# Mutating a minibinder against a Pedobacter DUF3347 protein

The binder covers a surface of a Pedobacter DUF3347 domain-containing protein that spans a helical face and neighbouring loops. The helices present tyrosines among polar and charged side chains, while the loops expose methionines and a proline. The 66-residue binder lays two helices against this surface.

Target sequence: MKKILFVAFLFATQMVSAQDKSVKSGALNAYLQLKDQLVVSDSLAAKVSSAQLSKLLKDMPVKANHPDTLAKLNSAKAKIVKYAASLSKTGNINLQRQYFEGISAEIWPLVNKTKGSTLYLQRCPMTGVKWLSLSKEIKNPYYPKNMLGCGTVIATSN

Starting binder: QSYEMSPEERRRLVEKMAEKFYAWAASQLDPSMSPEEKRELFREAAVDFLARKKQQAEIKEEIDRD

The predicted pose of the binder on its target:
Amino acid sequence: MKKILFVAFLFATQMVSAQDKSVKSGALNAYLQLKDQLVVSDSLAAKVSSAQLSKLLKDMPVKANHPDTLAKLNSAKAKIVKYAASLSKTGNINLQRQYFEGISAEIWPLVNKTKGSTLYLQRCPMTGVKWLSLSKEIKNPYYPKNMLGCGTVIATSN
Amino acid sequence: QSYEMSPEERRRLVEKMAEKFYAWAASQLDPSMSPEEKRELFREAAVDFLARKKQQAEIKEEIDRD
Repeated sequence: MKKILFVAFLFATQMVSAQDKSVKSGALNAYLQLKDQLVVSDSLAAKVSSAQLSKLLKDMPVKANHPDTLAKLNSAKAKIVKYAASLSKTGNINLQRQYFEGISAEIWPLVNKTKGSTLYLQRCPMTGVKWLSLSKEIKNPYYPKNMLGCGTVIATSN
Repeated sequence: QSYEMSPEERRRLVEKMAEKFYAWAASQLDPSMSPEEKRELFREAAVDFLARKKQQAEIKEEIDRD
């Protein structure tokens, strides 16, 4: 019976670790869906993806070795939760893009050390706005009608 | 004059920015578009950029307040 409890303890530990990775991966996926929806100006889908992003980030654990780094990461997370909640409450694409700029300005330190697929931090040199992508291809989510190709990769995840 | 940008000053800034956007991005637009059609798209982008910069400062302050 103790071997069964030991296996159950290990299974529960694995389940918690897998759930943490699922929440972080889910939050990143919601961000990337939101970005792509803004590229095609789908404001209704953007509301849904941003609500999901806010919900998942609230539950995402943040870890760091130093208290100052932990405080900065928690502050960034809290700001993204607020920006994403605000984005989810409006159908106005211009406001959505303004809130998305706030989200994108804060998210990189939370995701840039994730194992798996490479993330590309991208920036439009003409306007200074930033976003993340899984592709090097530039599709600007802020000015897709006018300057879809305005961007360069300025950093990659490790 | 005033602490605010006059309508004439704003129009000049919009045109200046639209020219920079044109120089950078016009080749990415449909080549069948006339230069005038392309410039109008970049004027729209410049107006949007200026409006967003003004609003972004207010939004950031609201988010940072709590």

All structures and outcomes here are computed predictions, and none comes from an assay. Each mutant is compared with the parent sequence, the best design so far. Mutations are always in the binder.

## R11Q+D66N

Should R11Q+D66N be adopted, the target is predicted to be held more tightly. Binder position 11, in helix 1, has no steady target contact either way. At the binder's C-terminus, Asp66 only grazes target Lys82, whereas Asn66 hydrogen-bonds to it through its backbone. Binder Ile63 loses its own bond to that lysine, so the contacts leave the gain largely unexplained. Both mutations are kept.

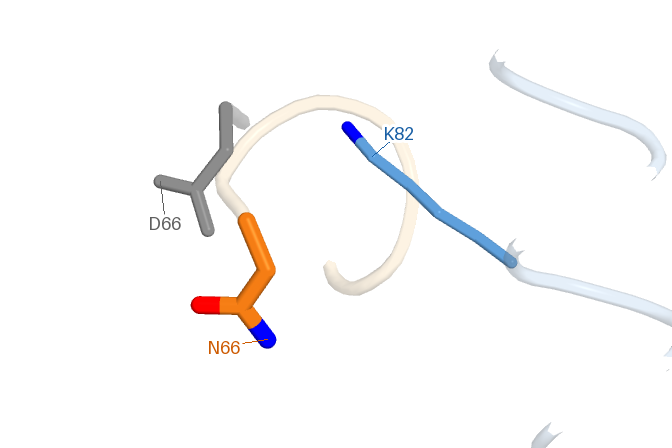
D66N beside target Lys82, with the old side chain gray, the new one orange and target residues blue. These views use one predicted model apiece and draw its polar contacts as dashes; the text counts only contacts that most of the models share.

## W24A+Q28M

The binder with W24A+Q28M is a stronger predicted hit than the parent sequence. In helix 1, Trp24 lies against target Pro125, Met126 and Cys150, while Ala24 touches only Pro125. Met28 trades the glutamine's hydrogen bond to the target's Gly149 backbone for packing on Pro125, Cys150 and Gly151. Binder Leu29 and Phe42 gain contact with target Met147 and Met126, respectively, suggesting that removing the bulky ring lets other nonpolar groups settle in. Both mutations carry forward.

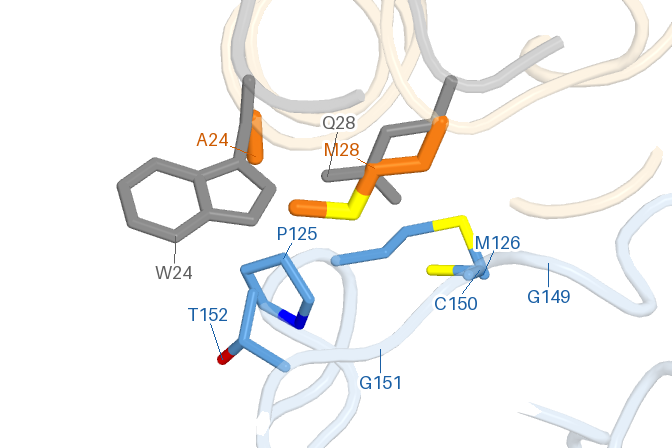
Q28M and W24A near target Pro125, Met126 and Cys150, with the old binder laid onto the new pose.

## M28Q+R52W

It would seem that M28Q+R52W leaves predicted affinity lower. Gln28 bonds to the target's Gly151 backbone but leaves Pro125. In helix 2, Trp52 spreads over target Arg97, Gln98, Glu101 and Tyr142, yet cannot reproduce the arginine's salt bridge to Glu101 and loses its hydrogen bond to Tyr143. Either mutation could be responsible.

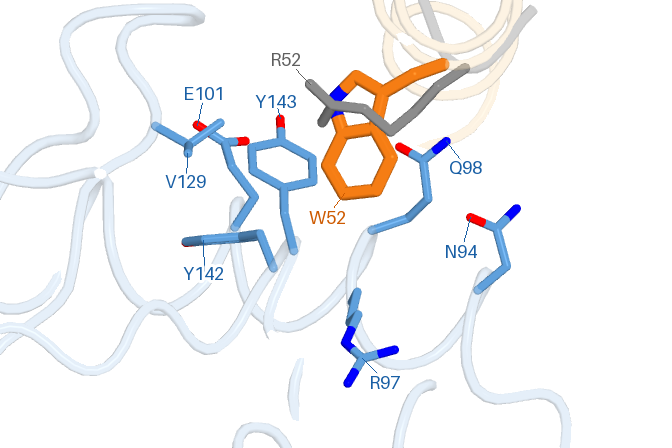
R52W among target Arg97, Gln98, Glu101, Tyr142 and Tyr143.

## L29Y+L41F

Consider L29Y+L41F. Relative to the parent sequence, predicted affinity is sharply lowered. Binder Leu29, in the loop after helix 1, ordinarily rests on target Met147, and Leu41, in helix 2, on target Asn146. The mutant cannot be placed reliably on the target, so crowding by the larger rings is only a guess.

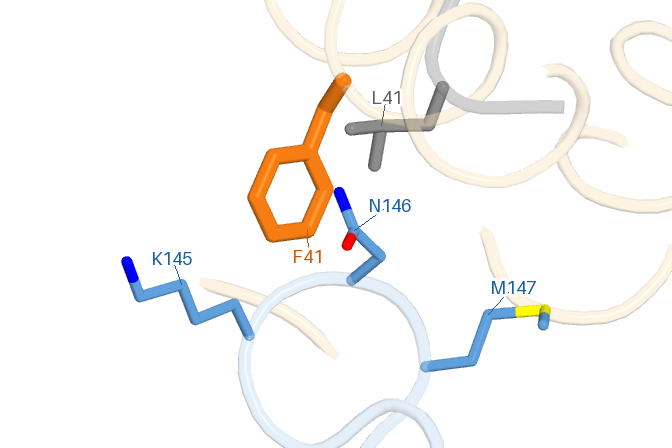
L41F beside target Lys145, Asn146 and Met147.

## A45V+Q55H

The A45V+Q55H pair severely compromises predicted affinity. In helix 2, Val45 touches target Met126 just as alanine does, and His55 stays against target Gln98 without the glutamine's hydrogen bond. These small differences hardly explain the drop, though valine's branching close to the backbone generally suits helices poorly.

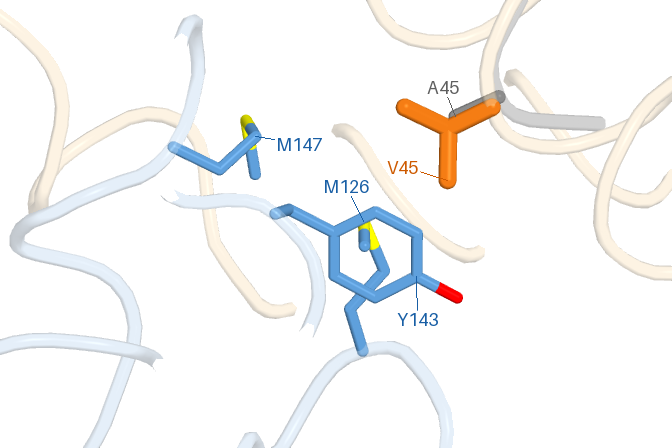
A45V near target Met126, Tyr143 and Met147.

## L41F+R52M

If L41F+R52M is engineered into this binder, the target is expected to find it a far looser partner. Phe41 contacts target Met147 instead of Asn146. Uncharged Met52 lies on target Asn94 and Tyr143, giving up the salt bridge to Glu101. The binder shifts and its Leu29 leaves Met147, and new polar bonds from its Asp48 to target Lys145 and Asn146 apparently do not compensate.

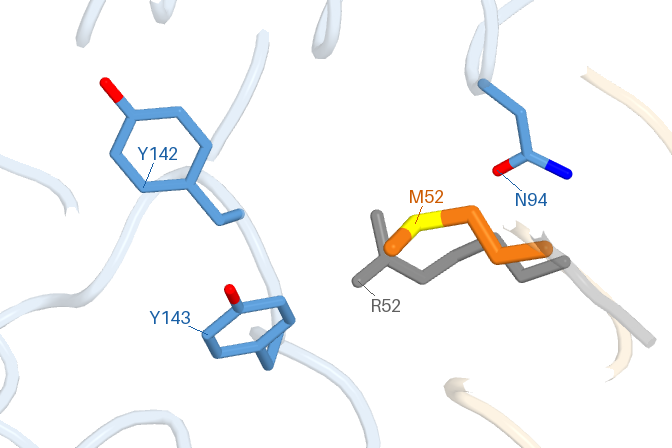
R52M near target Asn94, Tyr142 and Tyr143, with the old binder laid onto the new pose.

## M28Q+Q55K

Should M28Q+Q55K be adopted, the modelled hold on the target will be weaker. Gln28 again bonds to the target's Gly151 backbone, this time keeping Pro125 but leaving Cys150. Lys55 reaches target Leu95 but loses the hydrogen bond to Gln98. Both mutants restoring Gln28 fare worse, hinting that this patch prefers a nonpolar side chain.

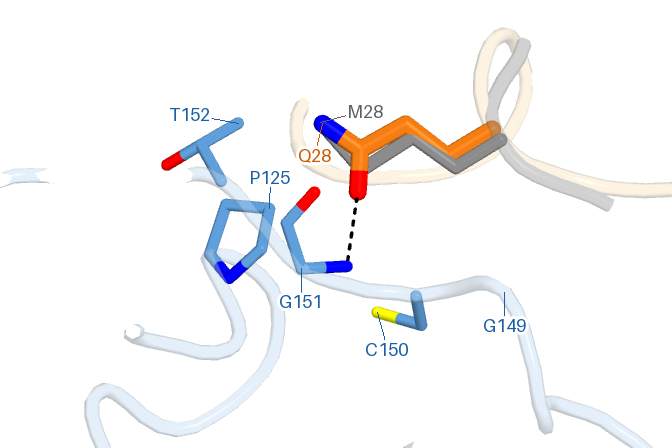
M28Q near target Pro125, Cys150 and Gly151.

## F42M+I63M

The binder with F42M+I63M is a weaker predicted hit than the parent sequence. Both helix 2 positions keep their target partners: Met126 and Met147 for position 42, Lys82 and Tyr83 for position 63. However, binder Ile59 leaves Tyr83, and binder Asn66 loses its bond to Lys82. Flexible methionines may hold the interface less firmly.

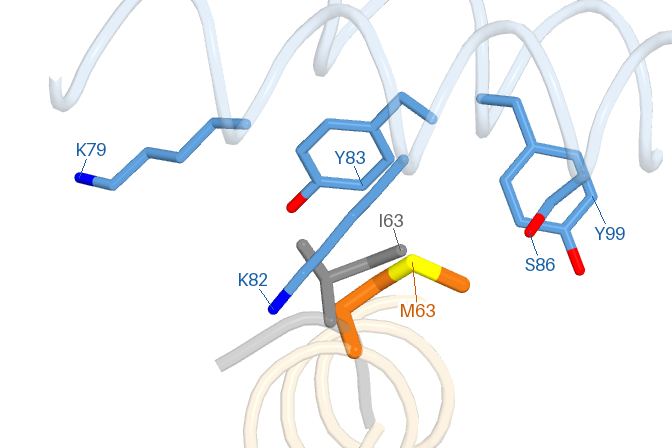
I63M near target Lys79, Lys82 and Tyr83.

## A45L+Q56M

It would seem that A45L+Q56M leaves predicted affinity higher. Leu45 reaches target Met147 as well as Met126, which neither alanine nor valine does, and it suits a helix better than valine. Further along helix 2, Met56 replaces a hydrogen bond to the target's Gln98 backbone with packing on Gln98 and Glu101. Binder Asp64 also gains a salt bridge to target Lys79. Extra nonpolar burial plausibly helps, though neither mutation is isolated. Both join the parent sequence.

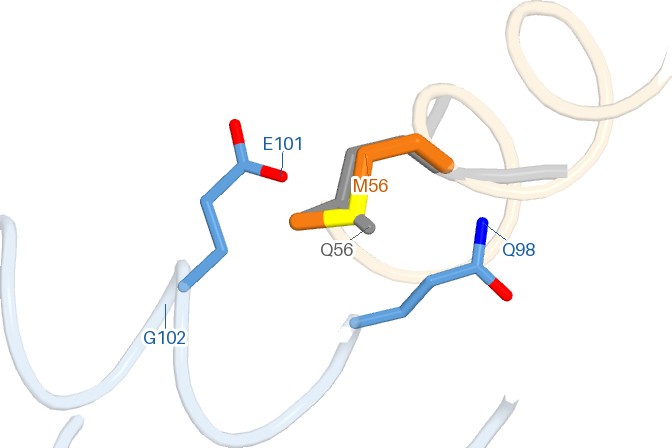
Q56M beside target Gln98, Glu101 and Gly102.

## Q55Y+I59Q

Consider Q55Y+I59Q. Against the updated parent sequence, computed affinity is greatly lowered. Tyr55 contacts target Leu95 instead of Gln98. Binder Ile59, in helix 2, nestles among target Tyr83, Gln98 and Tyr99, whereas Gln59 merely brushes Tyr99. A polar amide is probably a poor filler for this aromatic niche.

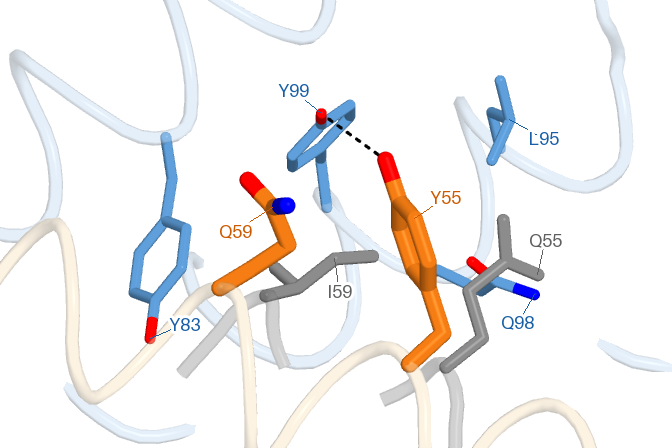
I59Q and Q55Y near target Tyr83, Leu95, Gln98 and Tyr99.

## L41A+F49I

The L41A+F49I pair badly compromises predicted affinity. Ala41 no longer reaches target Asn146, while Ile49, in helix 2, keeps the phenylalanine's contact with target Thr127 and adds Tyr143. Binder Phe21, Met28 and Leu29 lose target Thr127, Pro125 and Met147, respectively, suggesting that the smaller side chains unsettle packing across the loops.

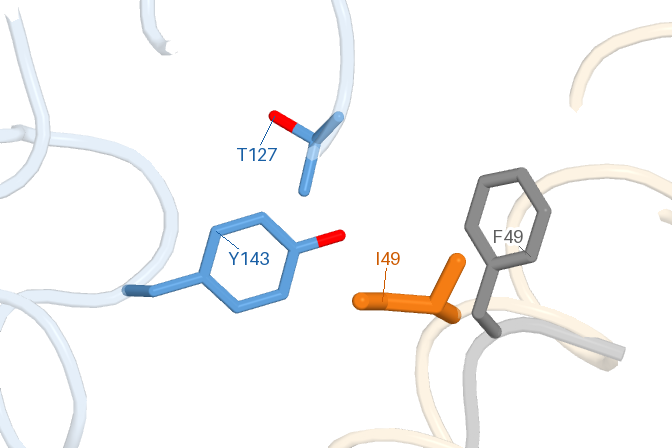
F49I beside target Thr127 and Tyr143.

## R10E+R52Q

If R10E+R52Q is introduced, the target is predicted to find this binder a much looser partner. Position 10, in helix 1, makes no lasting target contact before or after. Gln52 rests on target Gln98 without the hydrogen bond made by the arginine's backbone, and binder Met56 leaves target Glu101. Both mutations remove positive charge, which might matter near Glu101, but the contacts explain little.

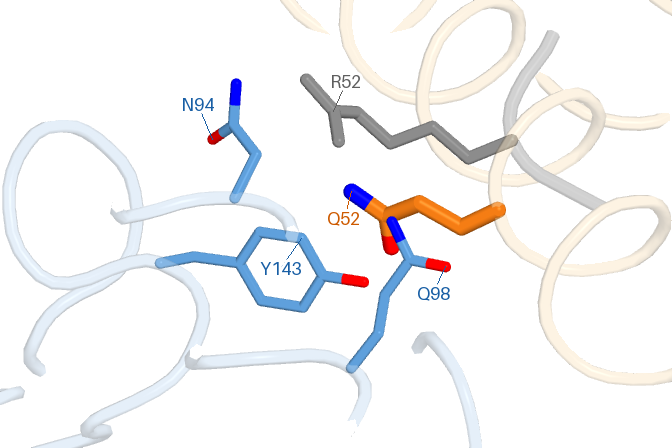
R52Q near target Asn94, Gln98 and Tyr143.

## F42G+N66D

Should F42G+N66D be adopted, the target is expected to be held far more weakly. Gly42 abandons target Met126 and Met147, and Asp66 loses the backbone bond to target Lys82. Replacing a packed aromatic ring with helix-destabilizing glycine is the likelier cause.

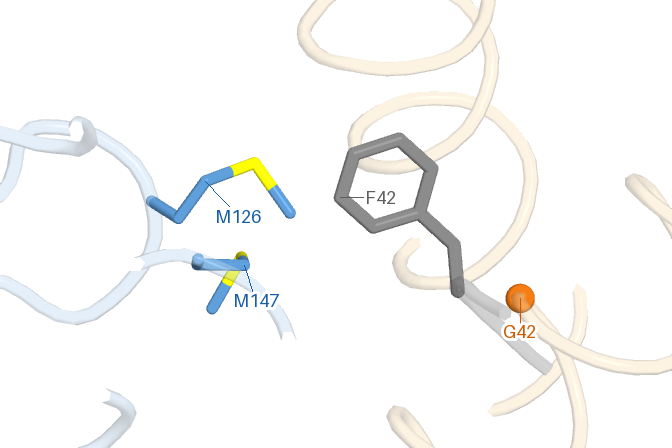
F42G beside target Met126 and Met147.

## I63A+N66A

The binder with I63A+N66A is a predicted hit comparable to the parent sequence. Ala63 keeps target Tyr83 but releases Lys79 and Lys82, and Ala66 loses the hydrogen bond to Lys82. These C-terminal contacts appear to contribute little. With no clear gain, the parent sequence stays.

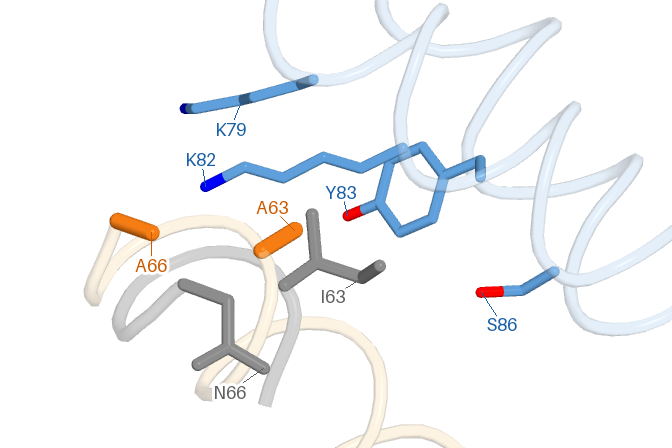
I63A and N66A near target Lys79, Lys82 and Tyr83.

## L41E+N66H

It would seem that L41E+N66H leaves computed affinity far lower. His66 preserves the backbone bond to target Lys82. Glu41 replaces leucine's packing with a salt bridge to target Lys145 and a hydrogen bond to Asn146, but binder Met28, Leu29 and Phe42 lose target Pro125, Met147 and Met126, respectively. The polar bonds probably do not repay that disturbed packing.

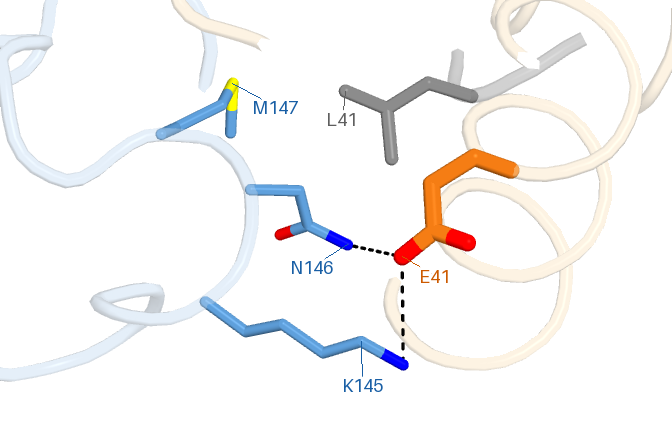
L41E beside target Lys145, Asn146 and Met147.

## L29F+K60E

Consider L29F+K60E. Relative to the parent sequence, predicted affinity is steeply lowered. Phe29 adds target Asn146 to leucine's Met147 contact, but binder Phe42 loses Met147 and binder Phe21 loses target Thr127. Position 60, in helix 2, only skims target Tyr83 with either charge. As with Tyr29, the ring may crowd its neighbours, though the charge reversal could also contribute.

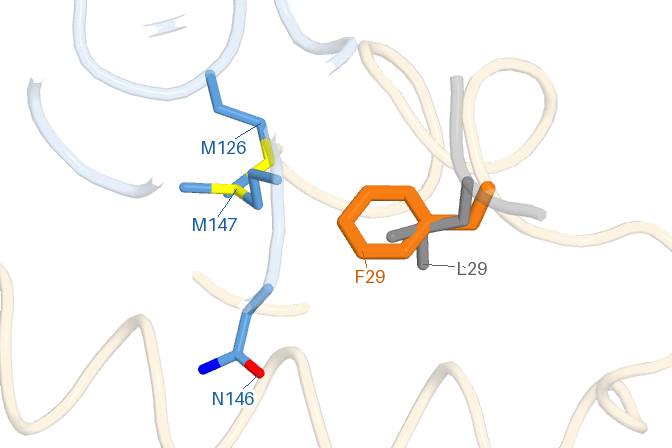
L29F near target Met126, Asn146 and Met147.

## M28K+I63L

The M28K+I63L pair compromises predicted affinity. Lys28 gives up packing on target Pro125 and Cys150 and only grazes the loop. Leu63 keeps target Lys82 and Tyr83 but loses Lys79, while binder Ile59 leaves target Gln98. Since position 63 tolerates alanine, the charge at position 28 is the likelier cause.

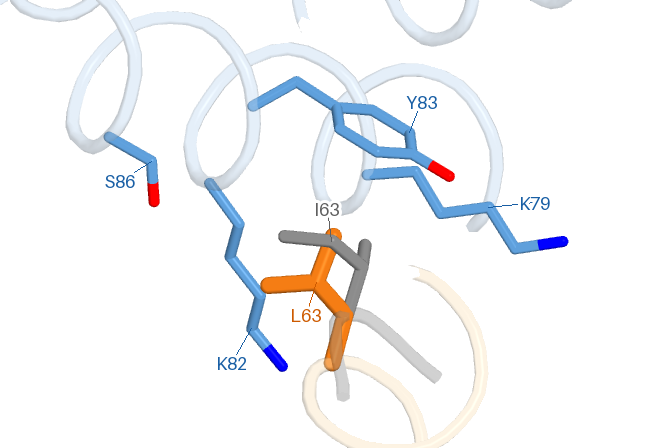
I63L near target Lys79, Lys82 and Tyr83.

## What the target wants from a binder

The best design carries R11Q+W24A+Q28M+A45L+Q56M+D66N. It is predicted to bind far better than the starting binder, with a confidently modelled interface.

Final binder: QSYEMSPEERQRLVEKMAEKFYAAAASMLDPSMSPEEKRELFRELAVDFLARKKQMAEIKEEIDRN

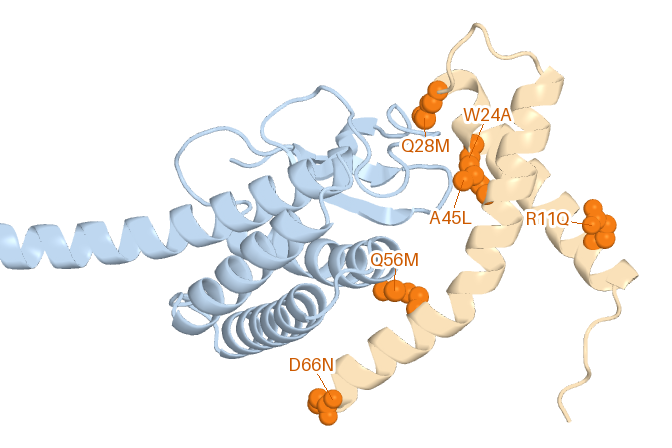
The final complex, with the target pale blue, the binder pale orange and side chains that differ from the start as orange spheres.

Mutations come in pairs throughout, so preferences at single positions remain inferences. On the target's loops, the predictions favor close nonpolar packing. Binder Phe21, Leu29, Phe42, Leu45 and Phe49 cover target Met126, Thr127 and Met147. Binder Met28, paired with a small Ala24, covers target Pro125 and Cys150, and binder Leu41 rests on target Asn146.

On the target's helices, the predictions favor a binder with Arg52, Gln55 and Met56 around target Gln98 and Glu101, and nonpolar Ile59 against target Tyr83 and Tyr99. Binder positions 63 and 66 appear less demanding.

The predictions disfavor aromatic rings at binder positions 29 and 41, loss of bulk at 41 or 42, valine at 45, and replacement of Arg52. They also disfavor polar or charged side chains at 28, 41 and 59, even where these add a hydrogen bond or salt bridge.